# Fitting a minibinder to a bacterial glycosyltransferase

An isoleucine sits near the start of a helix, just past a serine-rich loop, in a Paenibacillaceae glycosyltransferase involved in cell wall biosynthesis. This enzyme was the target for a 67-residue minibinder with two helices joined by a long loop.

Target sequence: MSHTKIKVLHVVGRMHPGGIETLLMNVYRNIDRDKYEFHFAVQSAEPSFYDDEIRELGGTIFVQPPPKDGIRSFRKQLMANMNKYGPYAAVHSHVFGFSGYVLKLADKLGVPVRISHSHNTSDSKSSSPIRNLYRSYMRSLISRYSTNMLGCSRAACESLFGNSCWKDGRVDVFPNAITLAPYESLVQENRQELRRRFGAAEDELLIGHIGRFSKQKNHALLLDSFASLVKLRPKSRLLLCGDGPLRPEMEQKARELGIADKVSFLGLRKDVPELLGALDAFVLPSLYEGLGIVLIEAQAAGVPCLISEGVPREADLRIGLIERLAVNDSPERWAEALASLAERKNHGGGEWQERAEALGERGYDIRVSAARLERLYAG

Starting binder: SEAEAEDLEWQIIYGFYQFLNYIGALDDIYTDPDNEDAVDENSPEAKERIADLLPYWAERFRLLAAV

The two are predicted to dock like this:
Amino acid sequence: MSHTKIKVLHVVGRMHPGGIETLLMNVYRNIDRDKYEFHFAVQSAEPSFYDDEIRELGGTIFVQPPPKDGIRSFRKQLMANMNKYGPYAAVHSHVFGFSGYVLKLADKLGVPVRISHSHNTSDSKSSSPIRNLYRSYMRSLISRYSTNMLGCSRAACESLFGNSCWKDGRVDVFPNAITLAPYESLVQENRQELRRRFGAAEDELLIGHIGRFSKQKNHALLLDSFASLVKLRPKSRLLLCGDGPLRPEMEQKARELGIADKVSFLGLRKDVPELLGALDAFVLPSLYEGLGIVLIEAQAAGVPCLISEGVPREADLRIGLIERLAVNDSPERWAEALASLAERKNHGGGEWQERAEALGERGYDIRVSAARLERLYAG
Amino acid sequence: SEAEAEDLEWQIIYGFYQFLNYIGALDDIYTDPDNEDAVDENSPEAKERIADLLPYWAERFRLLAAV
């Protein structure tokens, strides 16, 4: 007879859209909230994008000053808040190597489940002897104070926990996952109505990309390739979903290529499943990806995908939807591949049940992911 | 003692805090590892600060190993 929920504390920077925050919100939407209550320790009192939804789901948000404002104050305030809002069955830390210190504090307060979670696979950040000393020390704290050590991929685990981490039985891959229901719902949708929603004519080839306008996502190659595609298939349209620092430059590039009237810059959207369901092909020419969750979503939607070799092979569900090219292959070769892929009459990927099974088997079904976390939080 | 080990671990972390604060990279501790406005860690100024902090870390790591 317990009327008290099991409390789990997530330690993050802030709850604004990003890979970490999206995963946590998907978990919270899908966990048994009659049994589990999420609290979020954040660095700023300023309202963030997910704050209202967290509260609607029954969660609590509290603030401690970030370490840059005073690490003694950070320690005192975090521990005070954990005492005030606890006791916690689990602390789940998402703050990189600093998770070692967070979990040390959690252990001092008697928290039985202490999870460090890696979300980065590689980075371009500089390396120096002092940063390497910091990383080594924090890794030792993570090793000492974690009960579980998760990463979104094998590379993410190795990045945070070290190349020899696989000898440690606490280390496990926990892929980012998606909500399947919207993609299941696409089976019942009229595809031509979806296409009209995004401004596509019935006879247009509809190509899409979802991602931040940054160097990593490589929109420059995408636009060059689409310009070549238009020469092969004049009735084509490119949908670009996202925003970012390079967007003005890419808008100018589309004008310079003479394709601006065929490229739609959609900005940030909430209807990603419906957008993917409208496409004839999805394209992801990234220089590198941690996982590329948007590619998982595209395959869930049953969309043929043309991707670069910079996308990890883990993202391929192996259901016949993926074609790969090098970023150094010519825009003309990318255009020819897109035309071939977009015009396939039997798109592959099978029926919804086959796609859903492949997603679940690889850990990309958020319901399976939430159940895994429930088992970890229960100890 | 366990209290001695805890205090030394805090002091070690405080040393890293002081260095990262000096170079403007404290956000790397907690959130995003890249800060383009940070002081170059390989600059003469950063190396001088590291040299000031090395005896501090060396002593605390030595004491912690003895606990």

That isoleucine is the target's Ile130. All structures and binding changes here came from computer evaluation of predicted interfaces, not from measurement. Each design placed substitutions in the template, meaning the best binder so far. The starting binder, which had no reliably predicted position on the target, served as the first template.

## 1. E9K and F16I

With E9K and F16I, the design was predicted to bind more weakly. Both changed the binder's first helix, one reversing a charge and the other exchanging an aromatic ring for a branched chain. Neither design nor template could be placed reliably, so contacts offered no explanation.

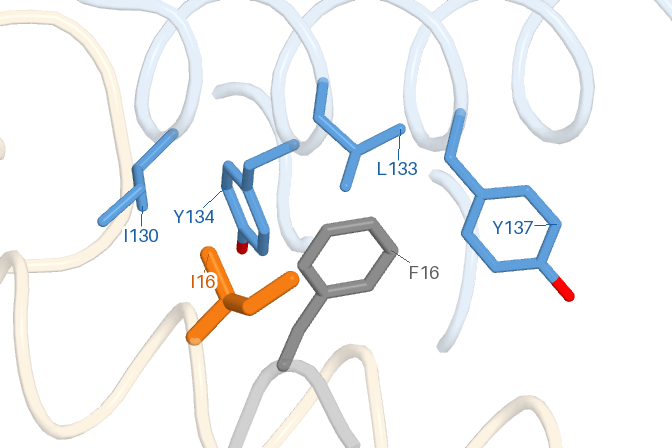
F16I with target Ile130, Leu133, Tyr134 and Tyr137, showing the old side chain in gray, the new in orange and target residues in blue. Throughout, dashed lines are the polar contacts of just the one model drawn; the description keeps to bonds found in a majority of the models.

## 2. I12H and E41Q

I12H and E41Q weakened predicted binding. The binder's first helix gained a polar ring and its loop lost a negative charge, but its placement remained too uncertain to say which mattered.

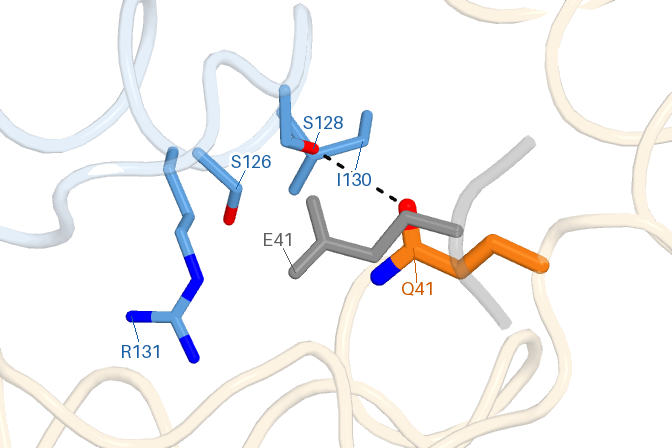
E41Q with target Ser126, Ser128, Ile130 and Arg131.

## 3. E9L, Y30A and F61R

A design combining E9L, Y30A and F61R was predicted to bind more weakly. It removed a charge from the first helix and aromatic rings from the loop and second helix. With no dependable pose to examine, the cause stayed open.

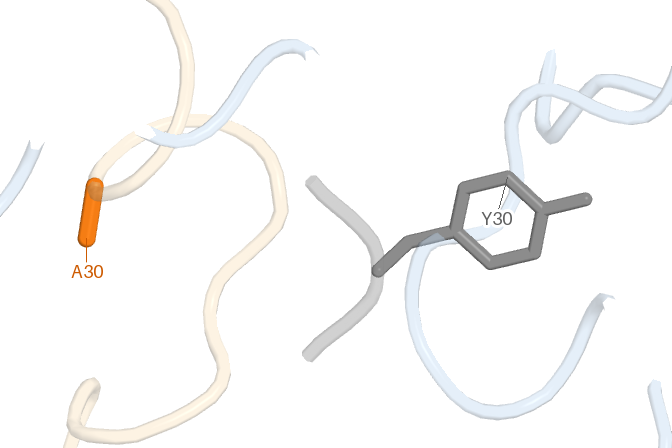
Y30A, with the old binder overlaid on the new pose and no target residue near enough to draw.

## 4. W57L

W57L alone was predicted to tighten binding, and this design became the template. The binder now had a credible pose, in which Leu57 on its second helix just grazed target Ile130 and Leu133. Such light contact hardly explains the gain; perhaps the bulkier tryptophan had hindered the helix from settling there.

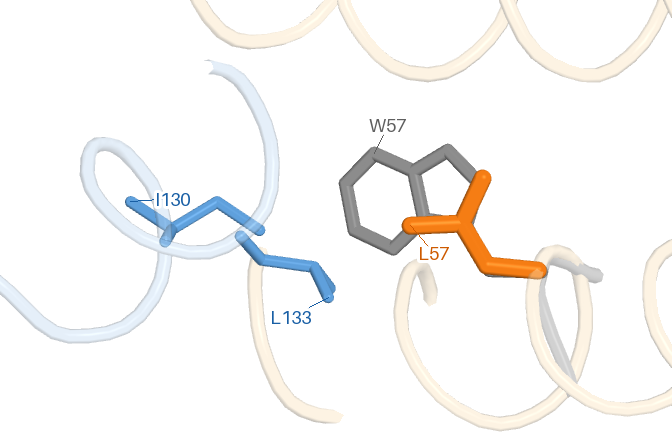
W57L with target Ile130 and Leu133.

## 5. F19L and L54I

Adding F19L and L54I gave a design expected to bind more weakly. In the template, Phe19 on the first helix rested against target Ile130, while Leu54 on the second brushed it. The new design had no reliable placement. Both replacements were hydrophobic, suggesting that side-chain shape also mattered here.

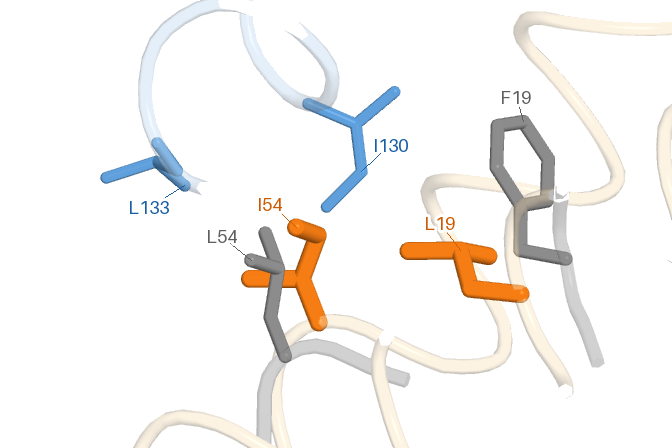
F19L and L54I with target Ile130 and Leu133.

## 6. L53V and L57Q

Predicted binding became far weaker with L53V and L57Q. On the binder's second helix, Leu53 had leaned on target Ile130, and Leu57 had lightly touched Ile130 and Leu133. Shortening one and making the other polar may have disrupted this hydrophobic patch, though no trustworthy pose remained to show how.

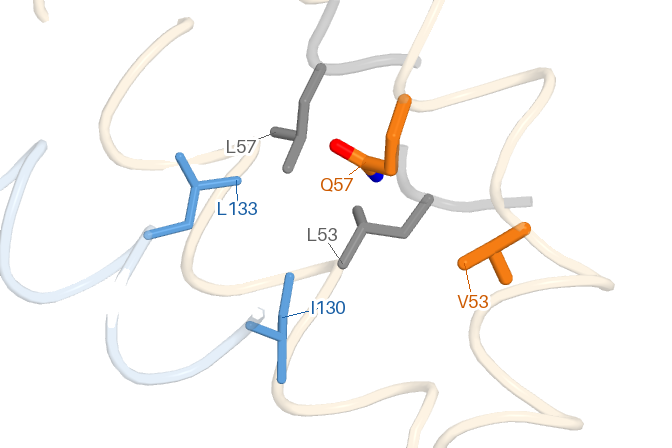
L53V and L57Q overlaid on the template's pose, with target Ile130 and Leu133.

## 7. P33D and I50E

The design carrying P33D and I50E was predicted to bind far more tightly, and both substitutions were kept. Binder loop position 33 had no consistent target contact before or after. Ile50, on the second helix, had none either, but its replacement hydrogen-bonded to target Ser128 and the Ile130 backbone while packing against both and Pro129.

Glutamate suits the start of a helix, where exposed backbone NH groups need acceptors, making I50E the likelier contributor. However, the pose also shifted: binder Glu9 exchanged a salt bridge with target Arg144 for a hydrogen bond to Tyr137, and binder Leu20 reached target Arg131.

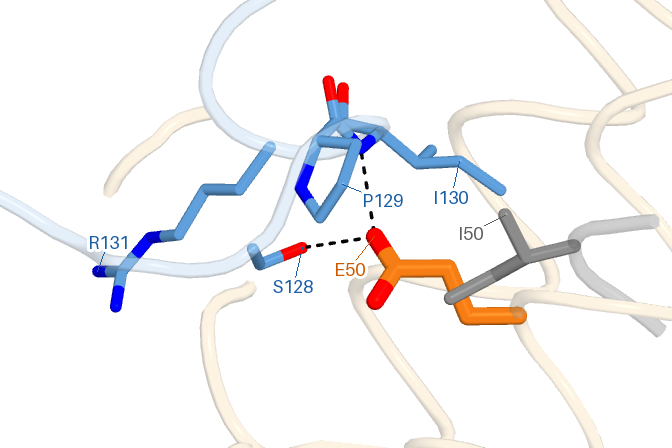
I50E with target Ser128, Pro129, Ile130 and Arg131.

## 8. T31F

With T31F, the binder was predicted to bind far more weakly. Its loop residue Thr31 had hydrogen-bonded to target Gln43, whereas phenylalanine only skimmed target Phe96. The backbone of binder Asp28 also lost its hydrogen bond to target Tyr134. The ring apparently cost polar contacts while gaining little burial.

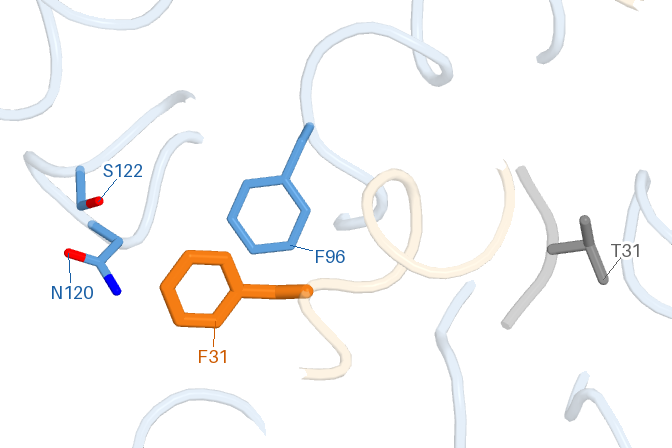
T31F with target Phe96, Asn120 and Ser122, the old binder overlaid on the new pose.

## 9. W10Y and F16Y

W10Y and F16Y, both on the first helix, greatly weakened modelled binding. Binder Tyr10 kept tryptophan's contact with target Arg72 and added Ile71. Binder Phe16 had nestled among target Ile130, Leu133, Tyr134 and Tyr137; in a shifted pose, tyrosine lost Leu133 and Tyr137 and gained Arg131. Its hydroxyl may have suited that largely hydrophobic surface poorly, although neither substitution was tested alone.

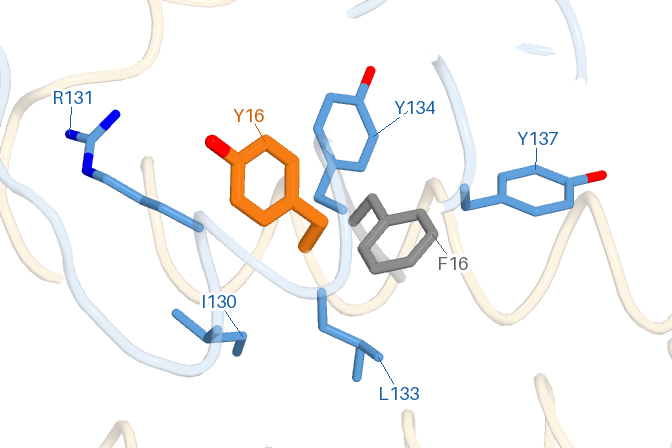
F16Y with target Ile130, Arg131, Leu133, Tyr134 and Tyr137.

## 10. Y30F and D33N

The loop substitutions Y30F and D33N were predicted to weaken binding. Binder Tyr30 had touched target Val95, and phenylalanine added Gln43, Pro67, Phe74 and Phe98, while binder position 33 still had no stable partner. Polar losses may have outweighed the extra packing: binder Glu9 lost its hydrogen bond to target Tyr137, and binder Asp28 its salt bridge with target Arg135.

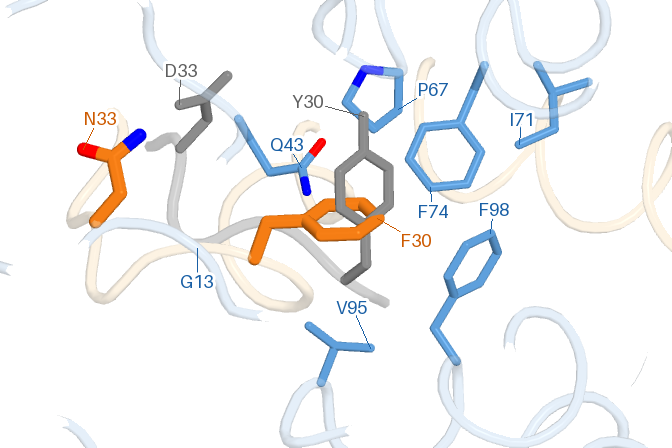
Y30F and D33N with target residues including Gln43, Pro67, Phe74, Val95 and Phe98.

## 11. E9Q and F16M

E9Q and F16M left predicted binding essentially unchanged, so the template stayed. Binder Gln9 replaced glutamate's salt bridge to target Lys104 with a hydrogen bond and kept the bond to Tyr137. Binder Met16 met the same target residues as phenylalanine, suggesting that a flexible nonpolar chain could stand in for the ring.

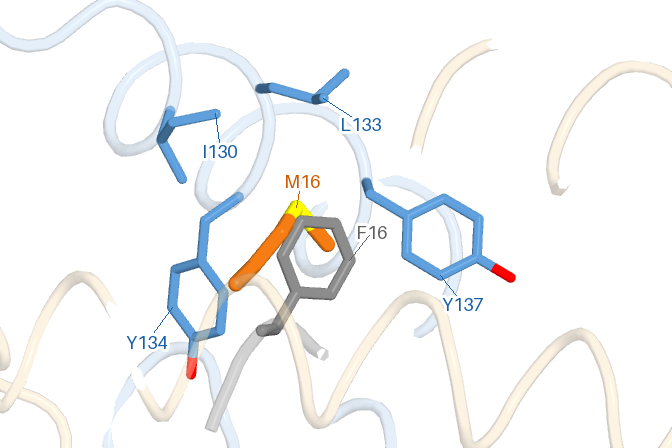
F16M with target Ile130, Leu133, Tyr134 and Tyr137.

## 12. E2D, E50W and L64Y

Together, E2D, E50W and L64Y produced a design predicted to bind far more weakly. Binder Trp50 lay against target Ile130 and Leu133, but glutamate's hydrogen bonds were gone and the pose moved. Near the binder's ends, Asp2 and Tyr64 added only glancing contact with target Arg144. Losing the polar anchor at position 50 was a plausible cause, consistent with design 7.

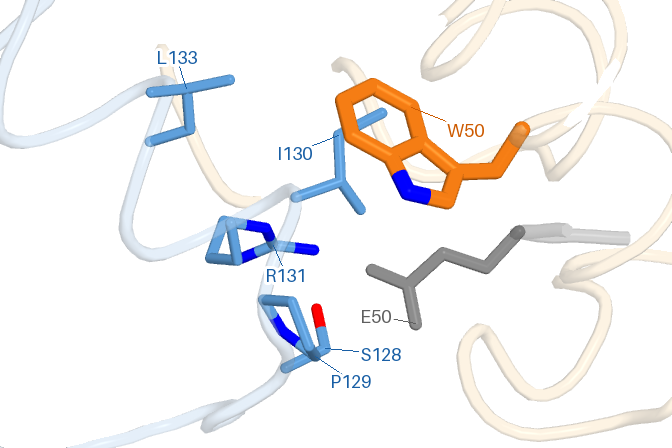
E50W with target Ser128, Pro129, Ile130, Arg131 and Leu133.

## 13. Y17F and L53Q

Computed binding weakened sharply with Y17F and L53Q. Tyr17, on the binder's first helix, had packed against target Pro67 and hydrogen-bonded to its backbone, while binder Leu53 had contacted target Ile130. Removing the hydroxyl, making position 53 polar, or both could have been responsible; the new pose was too uncertain to interpret.

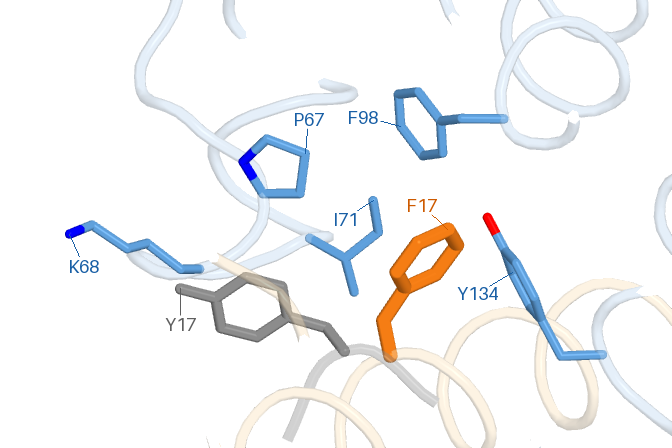
Y17F with target Pro67, Lys68, Ile71, Phe98 and Tyr134.

## 14. W10I and I29P

With W10I and I29P, the design was predicted to bind more tightly and became the template. Binder Ile10 retained contact with target Arg72 and added Ile71. In the binder's loop, Ile29 had scarcely reached target Tyr134, whereas proline packed against Gly13, Val95 and Phe96 and made a backbone hydrogen bond to Gln43. Its rigid ring may have steadied the loop, though either substitution could have contributed.

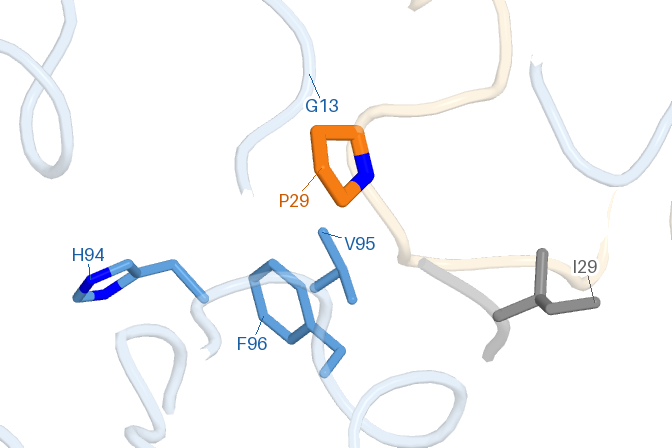
I29P with target Gly13, His94, Val95 and Phe96, the old binder overlaid on the new pose.

## 15. Y14N, F16M and D33P

Y14N, F16M and D33P tightened predicted binding, and all were kept. On the binder's first helix, Tyr14 had rested against target Gly70 and Ile71; the smaller asparagine touched Ile71 and hydrogen-bonded to its backbone. Binder Met16 preserved phenylalanine's partners, and position 33 still lacked lasting contact. Nearby, binder Gln18 gained a hydrogen bond to the target's Pro67 backbone. These new bonds may explain the gain, but no substitution was isolated.

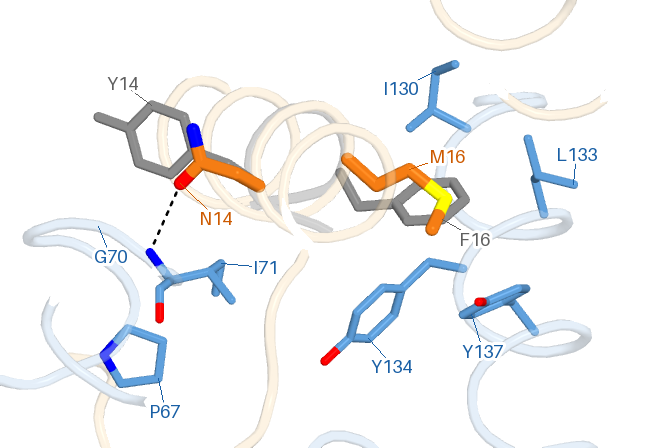
F16M and Y14N with target Pro67, Gly70, Ile71, Ile130, Leu133, Tyr134 and Tyr137.

## What the target wants from a binder

Design 15 was the best overall, with a confidently modelled interface and far tighter predicted binding than the start. It carried W10I, Y14N, F16M, I29P, I50E and W57L, with position 33 back at its original proline.

Final binder: SEAEAEDLEIQIINGMYQFLNYIGALDDPYTDPDNEDAVDENSPEAKEREADLLPYLAERFRLLAAV

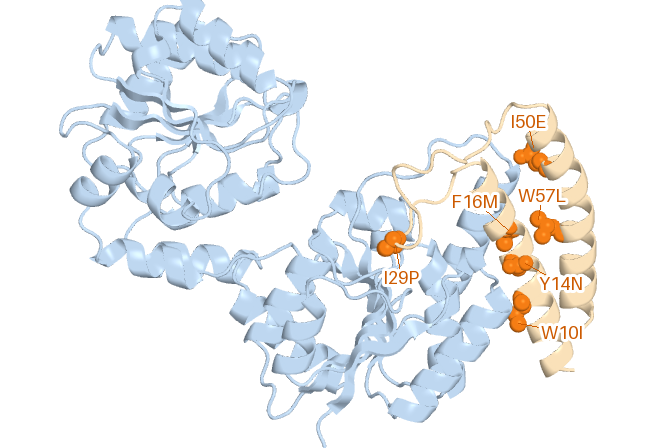
The final complex, with the target pale blue, the binder pale orange and side chains differing from the start as orange spheres.

The predictions favored hydrophobic cover for the target helix bearing Ile130, Leu133, Tyr134 and Tyr137. The binder supplied it through methionine or phenylalanine at position 16, along with Phe19, Leu20, Leu53, Leu54 and Phe61, and leucine was preferred to tryptophan at 57. Binder Ile10, Ile13 and Tyr17 covered target Ile71, while binder Pro29 and Tyr30 met target Val95.

Around this packing, the favored designs had polar partners: binder Glu50 for target Ser128, binder Asn14 and Gln18 for the target's backbone, and glutamate or glutamine at binder position 9 for target Lys104 and Tyr137. The binder's acidic Glu2, Glu6 and Asp7 complemented the target's basic patch of Arg72, Arg75 and Lys108.

The predictions argued most directly against replacing binder Thr31 with phenylalanine. Less certainly, because the substitutions came in combinations, they argued against polar or shortened side chains in the patch facing target Ile130, tryptophan at binder position 50, and removing the hydroxyls of binder Tyr17 and Tyr30.